The target was a baseplate protein J-like domain-containing protein from Mesorhizobium, possibly just one domain of it: MKTHFMLEVRGFNAGETDIRDRLARDPILAADPQLAYVYEAVYEAVYDNPDGLKYCAVLCIGHADRVPAGSEDNRRAEEEKAAQERADNARSWILEMVNDLAYSAGYSPQQDWPNVERAVAYQVGVGAASLATPPGTLSAGLKNRRVEIVIAGVNVDVIDTYDDQKFVLGV

The starting binder was a nanobody of 117 residues: EVQLVESGGGLVQTGGSLRLSCTASGSISRFALMGWYRQVPGTQYELVAGITTLGRTHYEDSVKGRFTISRDNAKNTLYLQMNSLKPEDTGMYYCAGQNYVTIKRSWGQGTQVTVSS

A model of the two together, with the target as the first chain:
């Protein structure tokens, strides 16, 4: 069965692009069980997959707030860069989970392991094209600077459990 | 850094039981995977039993059906119930939790389990 859920992490400061840094400075957020559902999906696909029938795909979508000053070309370039970096860093974080879980199962990260192929991650930055709220305040910036993580899967129990749900964390 | 402290190890005869406990100095909700590891002679720790935040469990084949892992997030404690113990279960058992932000494990100091014939 193919299903998906979404996790959105908000509250990046201006210039902050690494979700790991965002999480590290907020210990309450970093301990939120909804954040762990991403890891659980990767765990099922990579580690707890004895018949190889589980599969998950993770799409990391990076967002920026509207940049308020400068030429339009410069503002758009800055927005696109920040959003893309957020997406790239989120994918890097997912790939660290995949590599560690493959190692915990006794596999080398440099080997072509069947279960390591059961979780794939992609990224896209969308600049400020899809704001969570109208821009212009510090509060709006914290909501707009965010990462969305879409986790889709086949036969992955945590994904089936939270199918069609979106969890918004951070602000 | 959350500290993990194991207890409950000891000497027991073949067929006996032990219950290991691992108490954390802070919330274990930050650990997406917690587990009990046994050091394999030579170089590596082997995951004997693991449990995720949602309660999904994993067991090494040699202990399946005899060991039961559980976690109590309210008490920040991880347990391993070890039944029908065998001499080959002898070893140093470590509690560990994997932080899903850093993807690094926090390790306890270990507790010795010795199963006599």

The site was mostly helical. Its core was the target's L35, A36, Y39, W93 and M97, with the acidic E40, E44 and D48 on one flank and D100, Y103 and S104 on the other. Residues are numbered sequentially along each chain, without an antibody scheme. Every structure and every verdict on binding here came from computation rather than measurement.

The first step was Q98->T in the binder's CDR3, where the glutamine hydrogen-bonded to the target's Y39 and D100. Predicted affinity rose, and this became the running best. Threonine kept the bond to D100 and still lay against Y39, while the binder's framework Y37 gained a hydrogen bond to the target's S104. Some CDR2 backbone bonds were lost, but the shorter side chain may have let the framework settle closer.

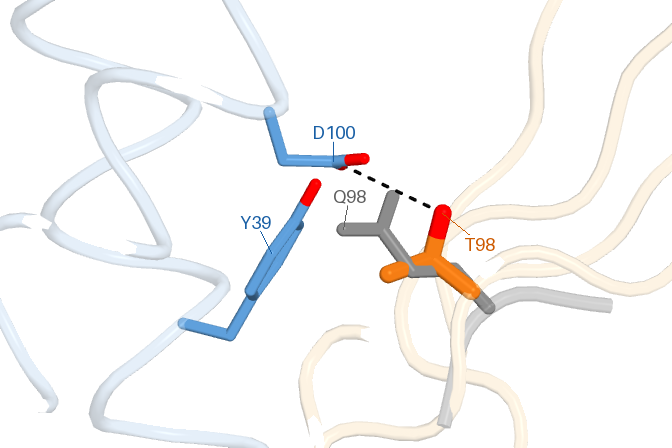
Q98->T beside the target's Y39 and D100, with the old side chain gray, the new one orange and target residues blue. The close-ups each come from a single predicted structure, whose polar contacts are dashed; the text follows the consensus of the predictions, so the two can differ.

The next step combined L54->F, T98->W and V101->R. In the binder, L54 rested on the target's Y37 and E40, T98 met Y39 and D100, and V101 lay against L23 and A30. Predicted affinity fell sharply. No reliable pose emerged, perhaps because the larger side chains crowded the interface, though none could be blamed individually.

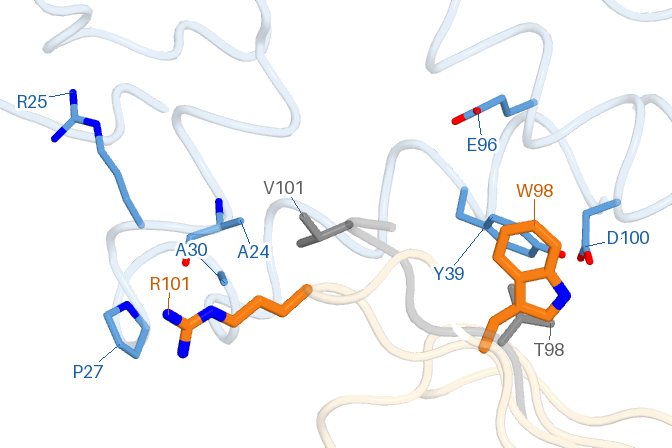
V101->R and T98->W laid onto the earlier pose, near the target's A24, A30, Y39 and D100.

Y100->Q replaced a CDR3 tyrosine that touched the target's L35 and A36 and hydrogen-bonded to the backbone of A31 and D32. The replacement was expected to enhance affinity and was carried forward. Glutamine bonded to the backbone of the target's A30 and D32, and the binder's V101 reached the target's R20. A slim, flexible amide probably suited these backbone groups better than a ring.

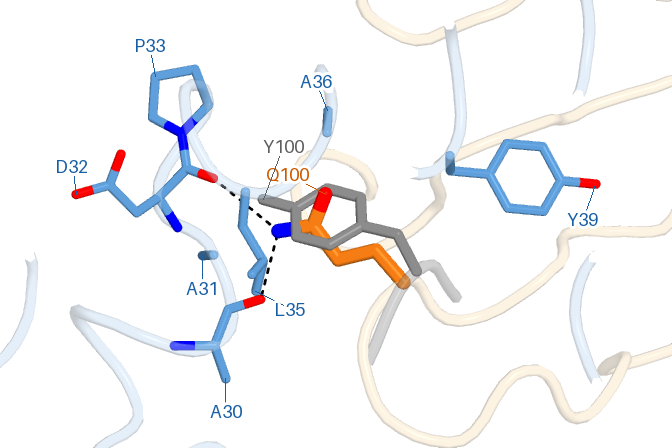
Y100->Q among the target's A30, A31, D32, L35 and A36.

In CDR2, H58->N changed a histidine that leaned on the target's Y47. Predicted affinity held steady, so the running best stood. Asparagine made the same contact, suggesting that the ring was dispensable.

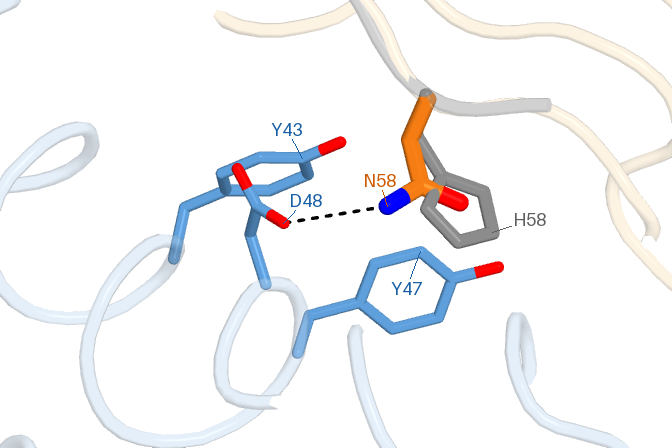
H58->N near the target's Y43, Y47 and D48.

R105->Y exchanged a CDR3 arginine that formed a salt bridge with the target's D100 and lay against Y103. This was expected to reduce affinity greatly. The model could not place the binder with confidence, plausibly because a rigid, neutral ring could not stand in for the charge pair.

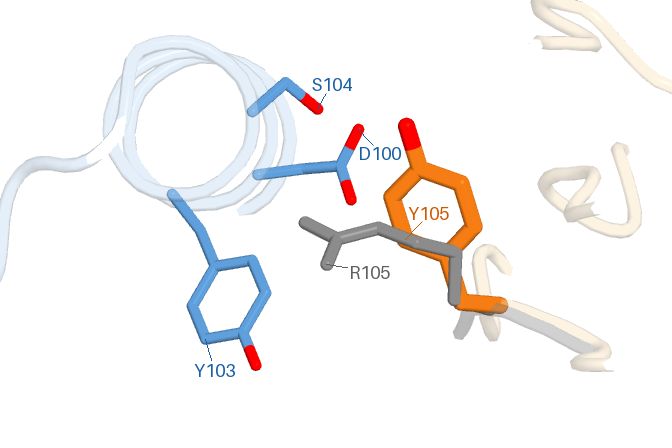
R105->Y laid onto the earlier pose, beside the target's D100, Y103 and S104.

Then came L54->A, T102->Y and R105->S together. The binder's L54 covered the target's Y37 and E40, T102 grazed E96, and R105 paired with D100. Predicted affinity fell, and the set was dropped. The new tyrosine reached the target's R20 and A24, but alanine only brushed Y37, serine offered D100 a hydrogen bond without a charge, and framework bonds to S104 disappeared. Those losses probably outweighed the gain.

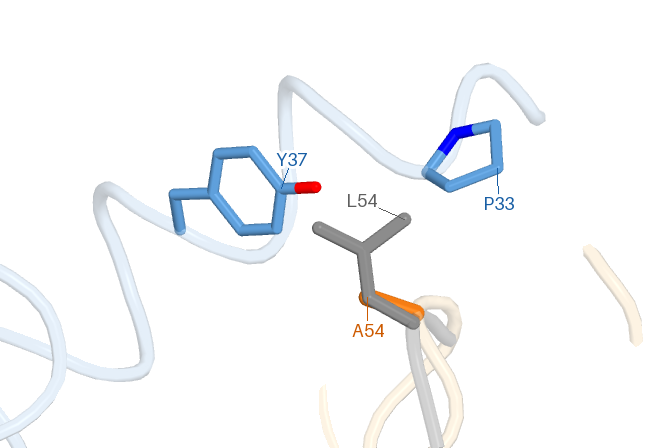
L54->A near the target's P33 and Y37, with the old binder laid onto the new pose.

Another step joined S29->L with T98->Q and Q100->Y, the latter two restoring starting residues. The binder's S29 skimmed the target's A31, T98 met Y39 and D100, and Q100 bonded to the backbone of A30 and D32. There was a steep fall in predicted affinity. Leucine added no real contact, tyrosine lacked glutamine's bonds to that backbone, and the pose shifted, breaking the framework bonds to the target's S104. Undoing both earlier gains was a likely cause, although the leucine was never tested alone.

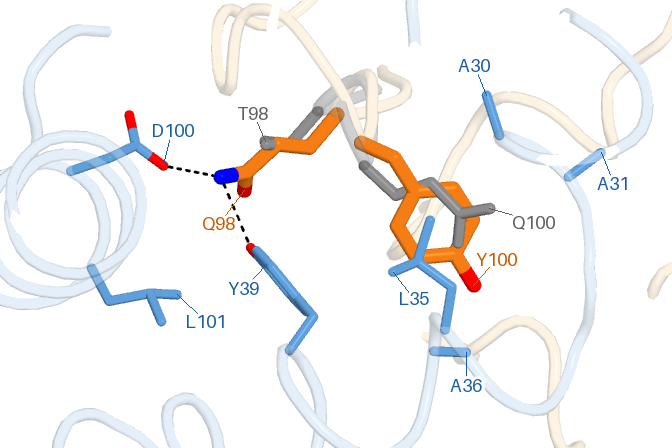
Q100->Y and T98->Q with the target's A30, L35, A36, Y39 and D100.

Q100->E, V101->W and R105->W all lay in CDR3. The glutamine bonded to the target's backbone at A30 and D32, the valine nestled among R20, L23, A24 and A30, and the arginine paired with D100. Together they were expected to reduce affinity severely. No dependable pose was found. Glutamate cannot donate hydrogen bonds as glutamine does, and the tryptophans added bulk and removed a positive charge, so any of these might have contributed.

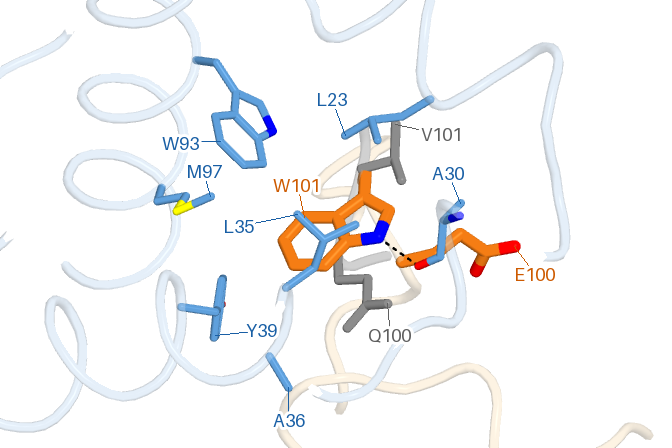
V101->W and Q100->E near the target's L23, A30, L35 and W93.

I103->E altered a binder isoleucine seated against the target's W93, E96, M97 and D100. Predicted affinity went down, leaving the running best in place. Glutamate hydrogen-bonded to W93 but lost touch with D100. An acid was probably ill suited to a partly hydrophobic patch edged by other acids.

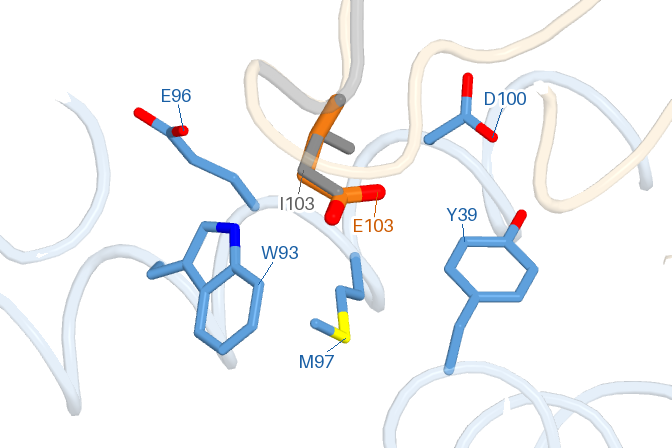
I103->E among the target's W93, E96, M97 and D100.

L54->F was then tried alone, at the leucine resting on the target's Y37 and E40. Predicted affinity was about the same, and leucine stayed. The ring spread onto the target's P33 and A36 without evident benefit. This suggested that T98->W, V101->R or the combination had undone the second step.

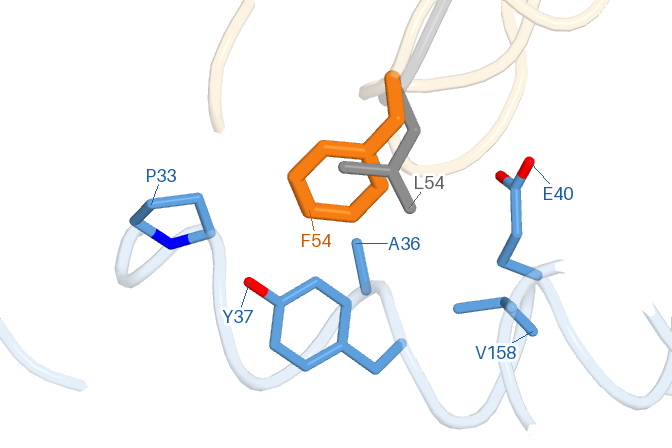
L54->F beside the target's P33, A36, Y37 and E40.

R105->T returned to the binder arginine that engaged the target's D100 and Y103. Predicted affinity dropped a long way. No convincing pose remained, again pointing to the lost charge. Still, the variant containing serine here had kept a pose and fallen less, so charge was probably not the whole explanation.

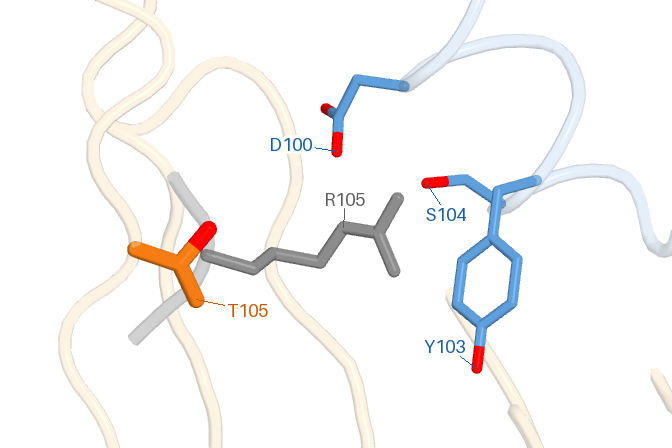
R105->T with the target's D100, Y103 and S104.

H58->Q revisited the binder histidine next to the target's Y47. It was expected to leave affinity essentially unchanged and was not kept. Glutamine also rested on Y47, a contact that seemed undemanding.

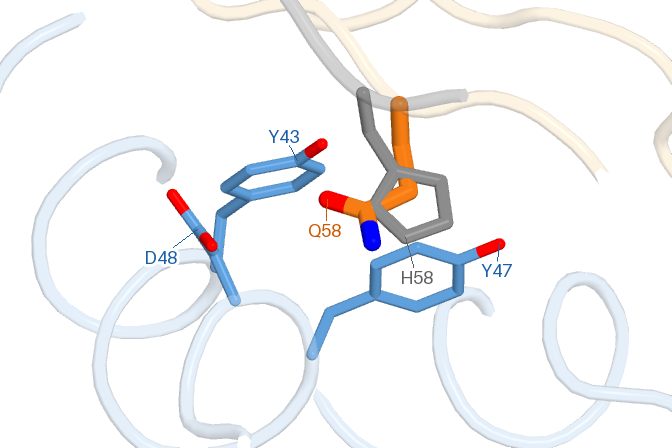
H58->Q near the target's Y43, Y47 and D48.

R30->E, H58->N and R105->K came as one step. The binder's R30, in CDR1, had no stable partner, H58 touched the target's Y47, and R105 engaged D100 and Y103. Predicted affinity rose, and all three entered the running best. Glutamate touched the target's A31, asparagine added a hydrogen bond to D48, and lysine kept the salt bridge while bonding to S104. The binder's framework Y45 and W107 also closed onto the target's Y103. Since H58->N alone had made no difference, the gain probably involved one or both of the others.

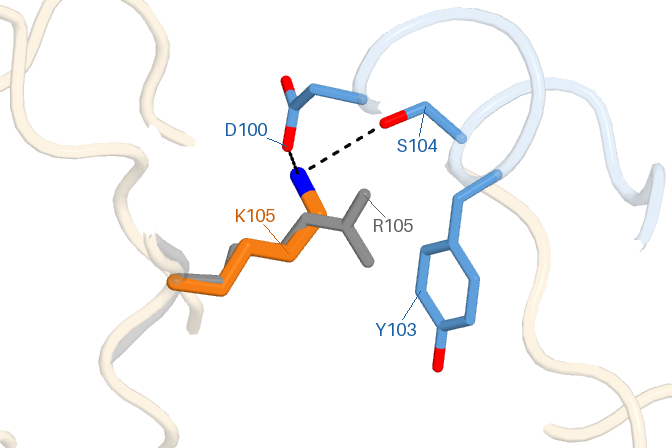
R105->K beside the target's D100, Y103 and S104.

N58->S shortened the binder asparagine that touched the target's Y47 and bonded to D48. Predicted affinity hardly moved, so asparagine remained. Serine stayed against Y47 and bonded to the target's Y43 instead, apparently an even trade.

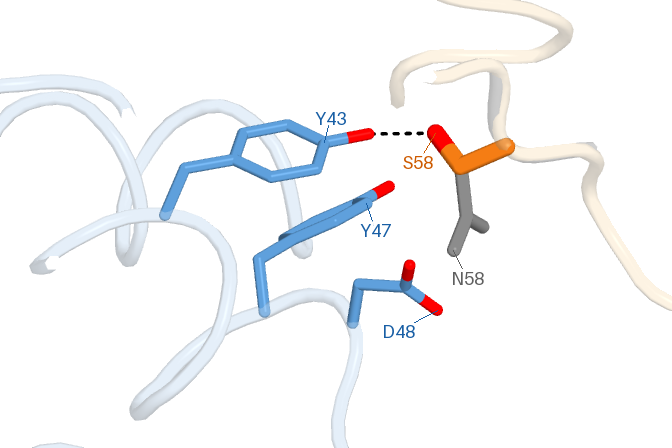
N58->S near the target's Y43, Y47 and D48.

T57->R changed a CDR2 threonine that only grazed the target's Y43. No real change in affinity was predicted, and it was not adopted. Arginine found no lasting partner, which probably left its charge unused.

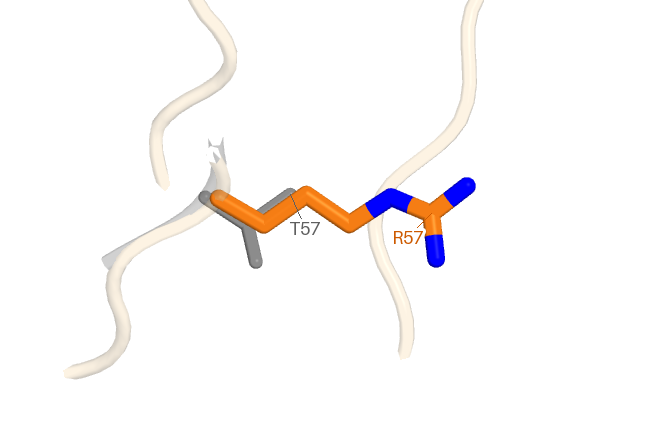
T57->R, with no target residue close enough to be drawn.

The best design overall carried R30->E, H58->N, Q98->T, Y100->Q and R105->K. Its interface was confidently modelled, and its predicted affinity was far above that of the start: EVQLVESGGGLVQTGGSLRLSCTASGSISEFALMGWYRQVPGTQYELVAGITTLGRTNYEDSVKGRFTISRDNAKNTLYLQMNSLKPEDTGMYYCAGTNQVTIKKSWGQGTQVTVSS

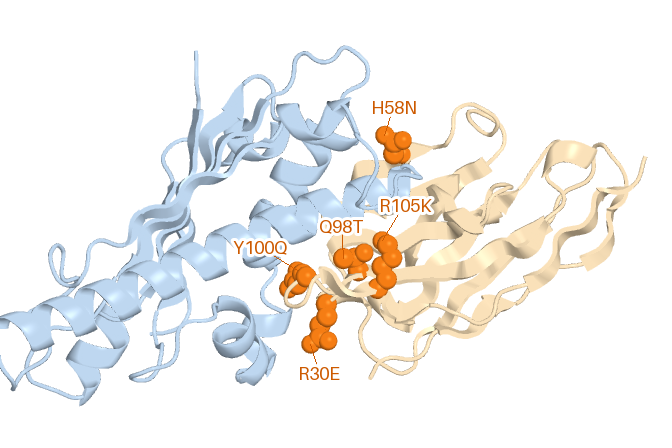
The whole final complex, with the target pale blue, the binder pale orange and side chains that differ from the start as orange spheres.

For this target, the predictions favored an interface anchored by CDR3. They preferred a small threonine at binder position 98 beside the target's D100, glutamine at 100 to bond with the backbone of A30 and D32, hydrophobic isoleucine at 103 against W93 and M97, and lysine or arginine at 105 to pair with D100. Valine at binder position 101 stayed throughout, though it was never varied alone.

Around that core, the binder's framework met the target's Y103 and S104, and its untested R56 formed salt bridges with E40, E44, D48 and D157. Binder position 54 accepted leucine or phenylalanine, 58 accepted every polar residue tried, and 57 appeared to matter little. The predictions argued against an acid at binder position 103, a neutral residue at 105 and, less certainly, bulky side chains at 98 or 101.